Q: A tyrosine on one target helix lies against the binder's third helix. What are these two proteins?

The target is a DUF4364 domain-containing protein from Cyanobacteriota: MIELSTEQLLYLLYAVAYSKQSKATKGDVKQHLSKGYQKDANAICDILCQKQLLESPKKGQLFVTEQGKKVLATNLQTSKYEFDSAKGAKLINTLWRYCQVGVADSQTSDGGKEMDFEKFVEKFKALYFEERKRQELRGVVAIRSREICHKFLEQNDISQSNLNKNFALLKSTGKVFAVIEKEDELIQWVE

The starting minibinder has 65 residues: GKEELIRQLEILKEKAKKKGFSDLYAVASLIYYNLKYNPGFRLSEKQMEEVVEVIKEALEFIEKN

Structure prediction before any mutation:
């Protein structure tokens, strides 16, 4: 739930675009900002580093974090920004809108990516107990929401948003008990 | 489909960067990243064809400028 201002969004966009293997320079990003934003480039970068979306391990260096890439994608969905580039603005904005369409909502274009809740519960329960049995053989059972949801997404034709909705509903029904351990959510099925 | 779109985006990114079309490069790179690394990113087959046509127009624009 990290929301970016327009200047923060654009800085992050150029940091991602001009990175090689997640590495860029502050100079590369700054030179591509509009002149109105260039004077604030250091302040914008510092804010993005504070939010852990970028890292600056050495003077002039930037590293784009995985969180930074995710936050860019989510903020893209709601952006009303329009490029006013001197050349090719119509083409740029057309591509920009398709990117927004692809990020905004997979549920409508993916029609068959919704799973009704009863079917979800059945399949998720099966995956949970399969994973619990596997971990019991190792002597330690700690089933993490992130890992099991990722496996569910891999095994089923379901959108991320539909998975998130069904999982939240599953937790609200009391069939699954969730506990936060440090930075992870652990789950247990309540029989 | 998706493979053709990715291939066209790679071409567009390379040419836009070489010619200094920064905004075009940045937006093309964003689509490219989402197609390859964001499983929630979805375009219909028709939308992918439309994007490929826009990319072809952008490549012609770059060559003329």
């Amino acid at each position: 739930m990290i929301e970016l201002s327009t200047e923060q969004l654009l800085y992050l966009l150029y940091a991602v675009a001009y990175s090689k293997q997640s590495k860029a320079t502050k100079g590369d990003v700054k030179q591509h900002l509009s002149k109105g934003y260039q004077k604030d480039a250091n302040a914008i970068c510092d804010i993005l580093c504070q939010k852990q979306l970028l890292e600056s391990p050495k003077k002039g260096q930037l590293f784009v974090t995985e969180q930074g890439k995710k936050v860019l994608a989510t903020n893209l969905q709601t952006s009303k920004y329009e490029f006013d580039s001197a050349k090719g603005a119509k083409l740029i904005n057309t591509l920009w809108r398709y990117c927004q369409v692809g990020v905004a909502d997979s549920q409508t274009s993916d029609g068959g990516k919704e799973m009704d809740f009863e079917k979800f519960v059945e399949k998720f329960k099966a995956l949970y107990f399969e994973e619990r049995k596997r971990q019991e053989l190792r002597g330690v059972v700690a089933i993490r929401s992130r890992e099991i949801c990722h496996k569910f997404l891999e095994q089923n034709d379901i959108s991320q948003s539909n998975l998130n909705k069904n999982f939240a509903l599953l937790k609200s029904t009391g069939k699954v008990f969730a506990v936060i351990e440090k930075e992870d959510e652990l789950i247990q099925w309540v029989e | 489909g998706k493979e053709e779109l990715i291939r066209q985006l790679e071409i567009l990114k390379e040419k836009a960067k070489k010619k200094g079309f920064s905004d075009l490069y940045a937006v093309a790179s964003l689509i490219y990243y989402n197609l390859k690394y964001n499983p929630g990113f979805r375009l219909s087959e028709k939308q992918m064809e439309e994007v490929v046509e826009v990319i072809k127009e952008a490549l012609e624009f770059i060559e003329k400028n």

A: That tyrosine is the target's Y98. Nearby, binder helix 2 covers a largely hydrophobic target surface that includes L13, F83, L95 and W96. All structures and binding effects here come from computation, not experiment.

Q: Round 1 makes F41→Y/Q47→E/V51→L in the binder. F41 rests on the target's C99, G102 and V103, while Q47 and V51 touch Y98. What happens?

A: Predicted affinity decreases, so the starting design remains the incumbent, the best so far and the base for new mutations. Y41 adds a hydrogen bond to the Y98 backbone and L51 still touches Y98, but E47 sits near the target's D105. Charge repulsion is a plausible cause, though it is not isolated.

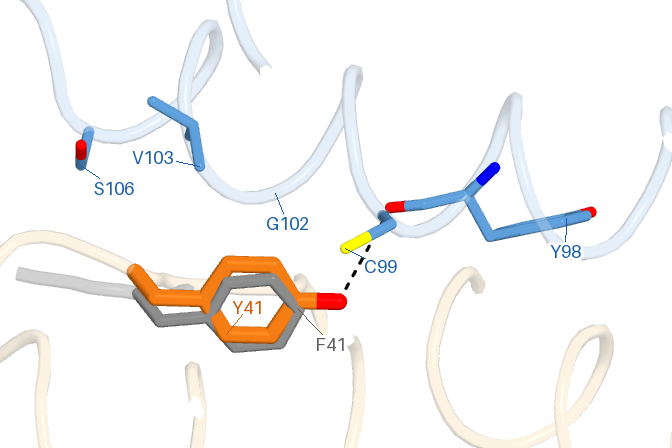
F41→Y beside target Y98, C99, G102 and V103, with the old side chain gray, the new one orange and target residues blue. In every panel, a dashed line is a polar contact in that particular model; the description keeps to bonds found in a majority of the models.

Q: Round 2 is E50→I, in helix 3. The glutamate lies against target Y98 and hydrogen-bonds to it.

A: Predicted affinity holds level, and the incumbent stays. Isoleucine keeps the contact without the hydrogen bond, which suggests that bond is dispensable.

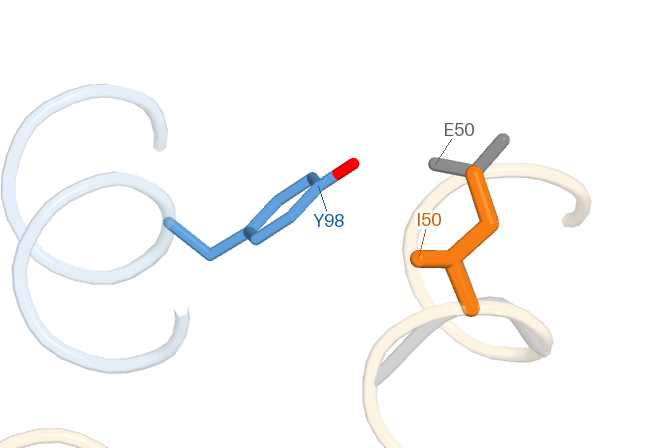
E50→I beside target Y98, with the old binder laid onto the new pose.

Q: What about F61→L in round 3? This helix 3 ring meets the target's K87, G88 and L91.

A: It brings a predicted gain and is carried forward. L61 touches only L91, while binder N65 now contacts K87 and hydrogen-bonds to it. The smaller side chain may let the binder's end settle closer.

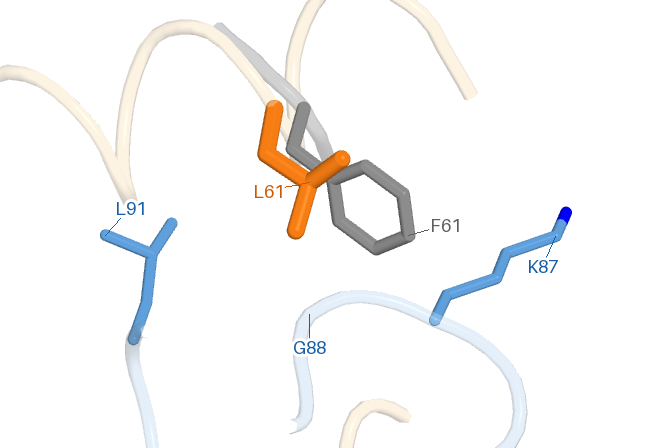
F61→L with target K87, G88 and L91.

Q: Round 4 tries S44→T, at a loop position with no lasting target contact.

A: The prediction is essentially unchanged, so serine stays. Threonine finds no partner either, probably because this position lies off the interface.

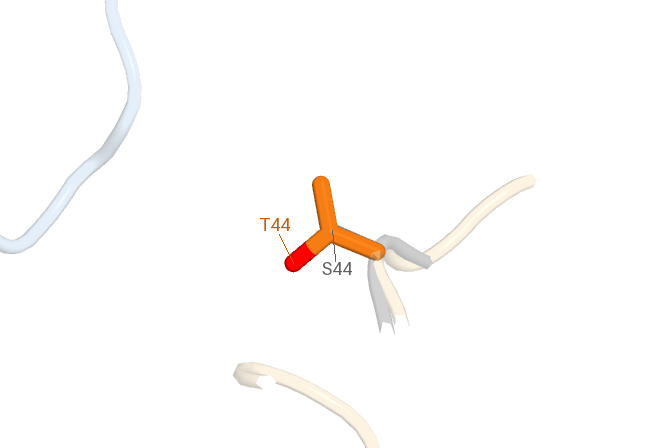
S44→T, with the old binder laid onto the new pose and no target residue near enough to draw.

Q: Round 5 combines A26→I/L43→A/L61→M. In helix 2, A26 sits against target L13 and Y14. Loop residue L43 grazes Y98, V101 and G102, and L61 touches L91.

A: The result is a predicted loss, and the set is dropped. I26 meets Y14, A17 and Y18, A43 loses touch, and M61 reaches G88 and L91. Binder R42 loses its backbone hydrogen bond to G102, and Q47 and E50 no longer pack against Y98. Crowding at 26 or a loosened loop could be responsible.

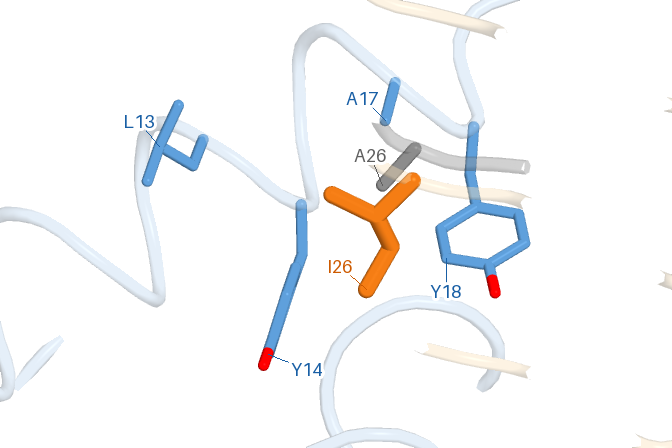
A26→I among target L13, Y14, A17 and Y18.

Q: In round 6 it is S44→F/E50→Q/E57→D. S44 has no partner, E50 bonds to target Y98, and E57 in helix 3 touches target L91.

A: Predicted affinity stays about the same, as does the incumbent. Q50 and D57 preserve those contacts, and F44 makes none. Binder L43 gains contact with G102 while N65 loses its bond to K87, so small effects may cancel.

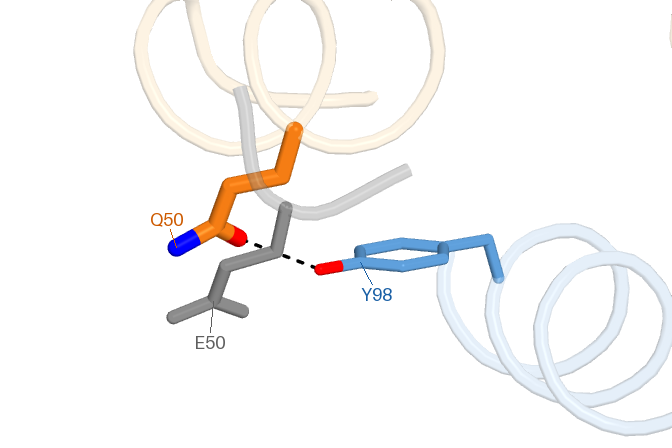
E50→Q next to target Y98.

Q: How does round 7 fare, with F41→G/S44→A/E57→M? F41 covers target C99, G102 and V103, S44 is free, and E57 meets L91.

A: Predicted affinity decreases sharply, and nothing is kept. G41 only brushes target S106, and the backbone bond from binder R42 to G102 disappears. A44 stays free and M57 still meets L91. Removing the ring is the likeliest cause, since glycine uncovers the patch and makes the loop more flexible.

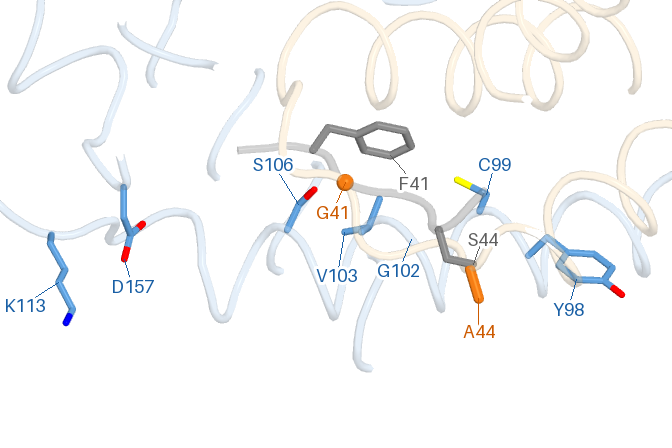
F41→G/S44→A, with target residues including C99, G102, V103 and S106.

Q: Round 8 is L43→I alone, where leucine lightly touches target Y98, V101 and G102.

A: There is no real predicted change, and leucine remains. Isoleucine makes no steady contact, so those glancing touches probably matter little.

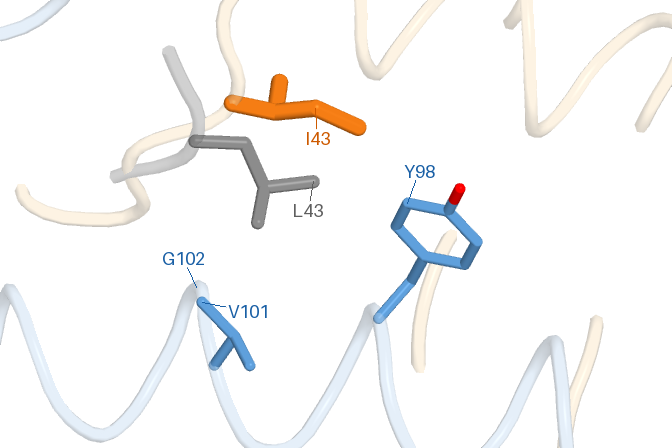
L43→I near target Y98, V101 and G102.

Q: Round 9 puts a charge on the free loop position, with S44→E.

A: The prediction is flat, and the incumbent stands. E44 has no target partner. Binder Y25 picks up contact and a backbone hydrogen bond with target A17, to no evident benefit.

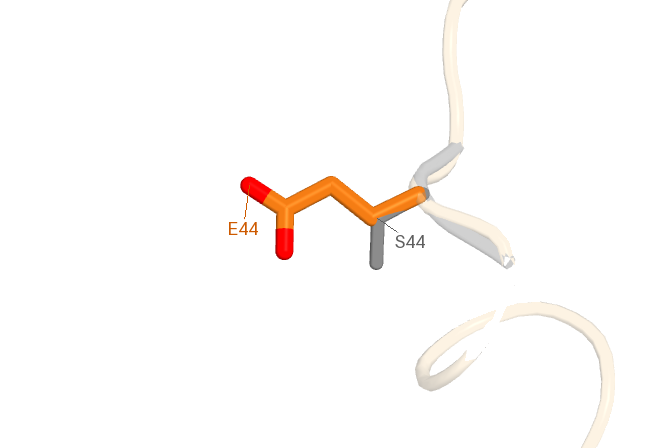
S44→E, with the old binder laid onto the new pose and no target residue within drawing range.

Q: Round 10 makes D23→A/L24→E/L61→H. In helix 2, D23 hydrogen-bonds to target Y14 and S85 and touches F83 and I92. L24 also touches I92, and L61 meets L91.

A: A large predicted loss rules the set out. A23 retains only F83, and E24 places a charge against hydrophobic I92. H61 bonds to the backbones of K87 and G88, but binder N65 lets go of K87 and R42 loses its bond to G102. The missing aspartate bonds and the misplaced charge may both contribute.

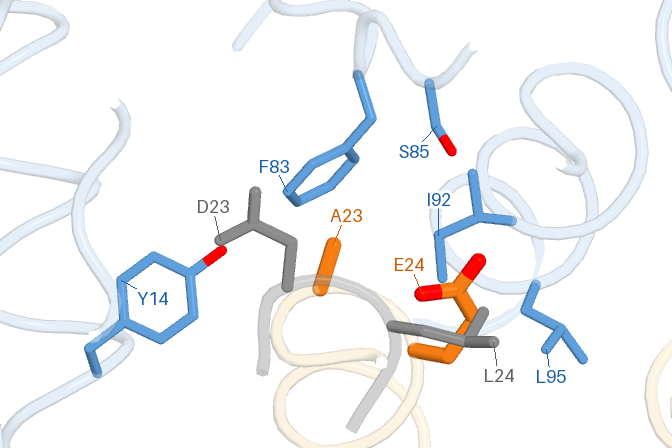
D23→A/L24→E with target Y14, F83, S85, I92 and L95.

Q: Round 11 brings Y33→W/N34→L/Q47→R. In helix 2, Y33 skims target K69, and N34 skims C99 and V103. Q47 lies on Y98.

A: Predicted affinity increases, making this the incumbent. W33 rests on target V16 and K69, L34 fits against C99 and V103, and R47 touches Y98 and V101 while forming a salt bridge with D105. That bridge fits the repulsion suspected with E47, though fuller hydrophobic packing may matter as much.

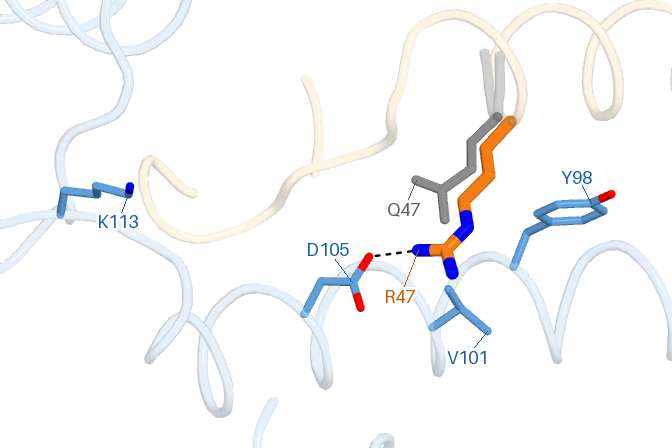
Q47→R with target Y98, V101, D105 and K113.

Q: And round 12, K13→M/N38→Y/V51→A? Binder K13 in helix 1 has no steady contact, loop residue N38 just reaches target A73, and V51 touches Y98.

A: This is a predicted gain, and all three carry forward. Y38 lies across A73 and V103, A51 still meets Y98, and M13 stays off the target. Binder L43 now rests on Y98, and V54 on L91. The tyrosine may extend the interface and the alanine may leave Y98 more room, but their shares can't be separated.

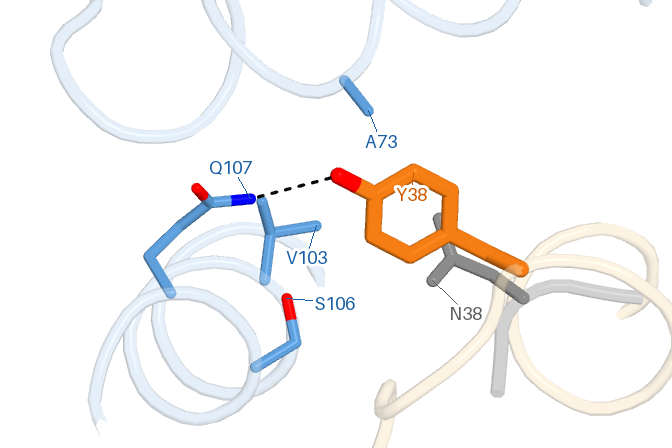
N38→Y with target A73, V103, S106 and Q107.

Q: Round 13 is I31→A. This helix 2 isoleucine contacts target L95 and C99.

A: Predicted affinity increases, and A31 joins the incumbent. It only grazes C99, so the contacts don't explain the gain. Relief of crowding is one possibility.

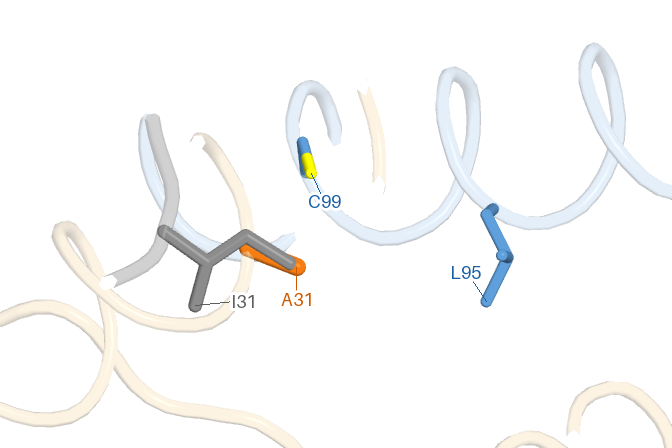
I31→A beside target L95 and C99.

Q: Round 14 is L24→A, where leucine leans on target I92.

A: That gives a predicted loss, so leucine stays. A24 still reaches I92, and binder K17 gains a hydrogen bond to target Q21. However, binder F21, D23 and V54 lose packing against K87, S85 and L95 respectively. Leucine's bulk may help seat the surrounding interface.

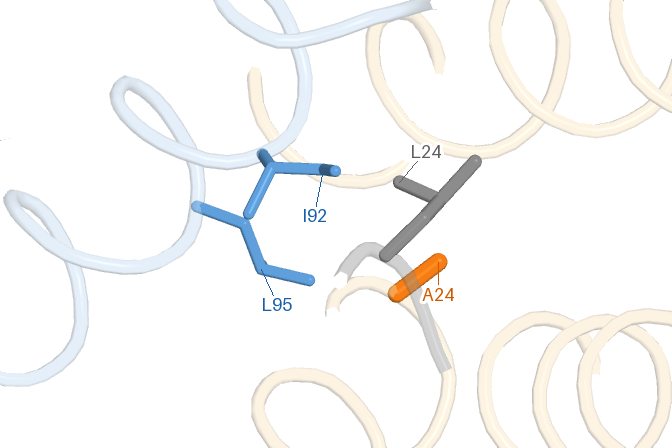
L24→A beside target I92 and L95.

Q: Round 15 combines L12→A/L34→M/V54→S. L12 in helix 1 brushes target L95, L34 covers C99 and V103, and V54 in helix 3 sits among L91, T94 and L95.

A: Predicted affinity decreases steeply, and the incumbent holds. M34 reaches further, adding A73 and L76, but A12 loses contact and S54 scarcely meets L91 and T94. Binder Y25 and Y38 also lose hydrogen bonds to A17 and Q107. A small polar residue on a hydrophobic patch is a likely cause, though trimming L12 could also weaken the binder's core.

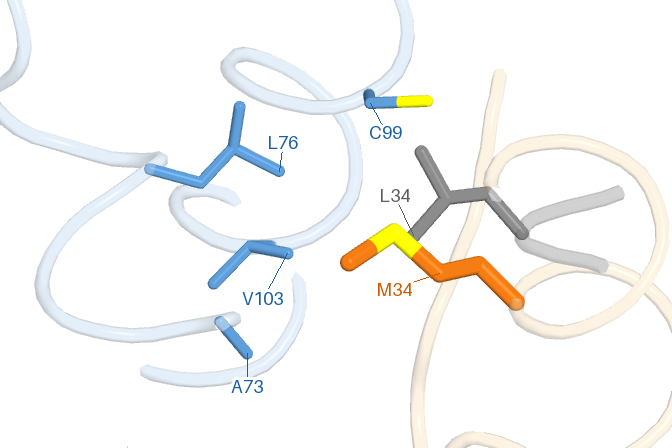
L34→M with target A73, L76, C99 and V103.

Q: Which design comes out best overall?

A: The incumbent from round 13, which carries K13→M/I31→A/Y33→W/N34→L/N38→Y/Q47→R/V51→A/F61→L. It shows a large predicted gain over the start, with a confidently modelled interface.

Its sequence is: GKEELIRQLEILMEKAKKKGFSDLYAVASLAYWLLKYYPGFRLSEKRMEEAVEVIKEALELIEKN

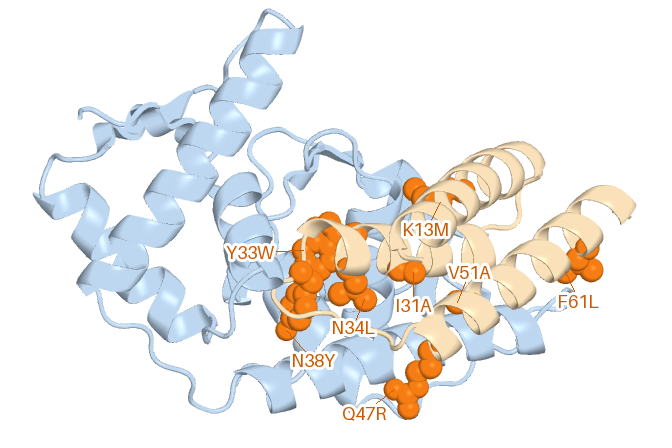
The whole final complex, with the target pale blue, the binder pale orange and side chains that differ from the start as orange spheres.

Q: So what does this target want from a binder?

A: The predictions favor a hydrophobic face on binder helix 2, with L24 against target I92, and V27 and L30 around W96. At its edge, binder D23 hydrogen-bonds to Y14 and S85. They also favor nonpolar or aromatic side chains at binder 34, 38 and 41 around target V103, valine at 54 against L91 and L95, and arginine at 47 reaching past Y98 to D105. Most of those preferences rest on modelled contacts or grouped mutations.

Single mutations show that bulk is not always favored: alanine beats isoleucine at 31 and leucine beats phenylalanine at 61, while 24 prefers leucine to alanine. Positions 44 and 50 appear tolerant. The predictions argue against acidic residues at 24 or 47, a bulky one at 26, and stripping the side chains of D23, F41 or V54.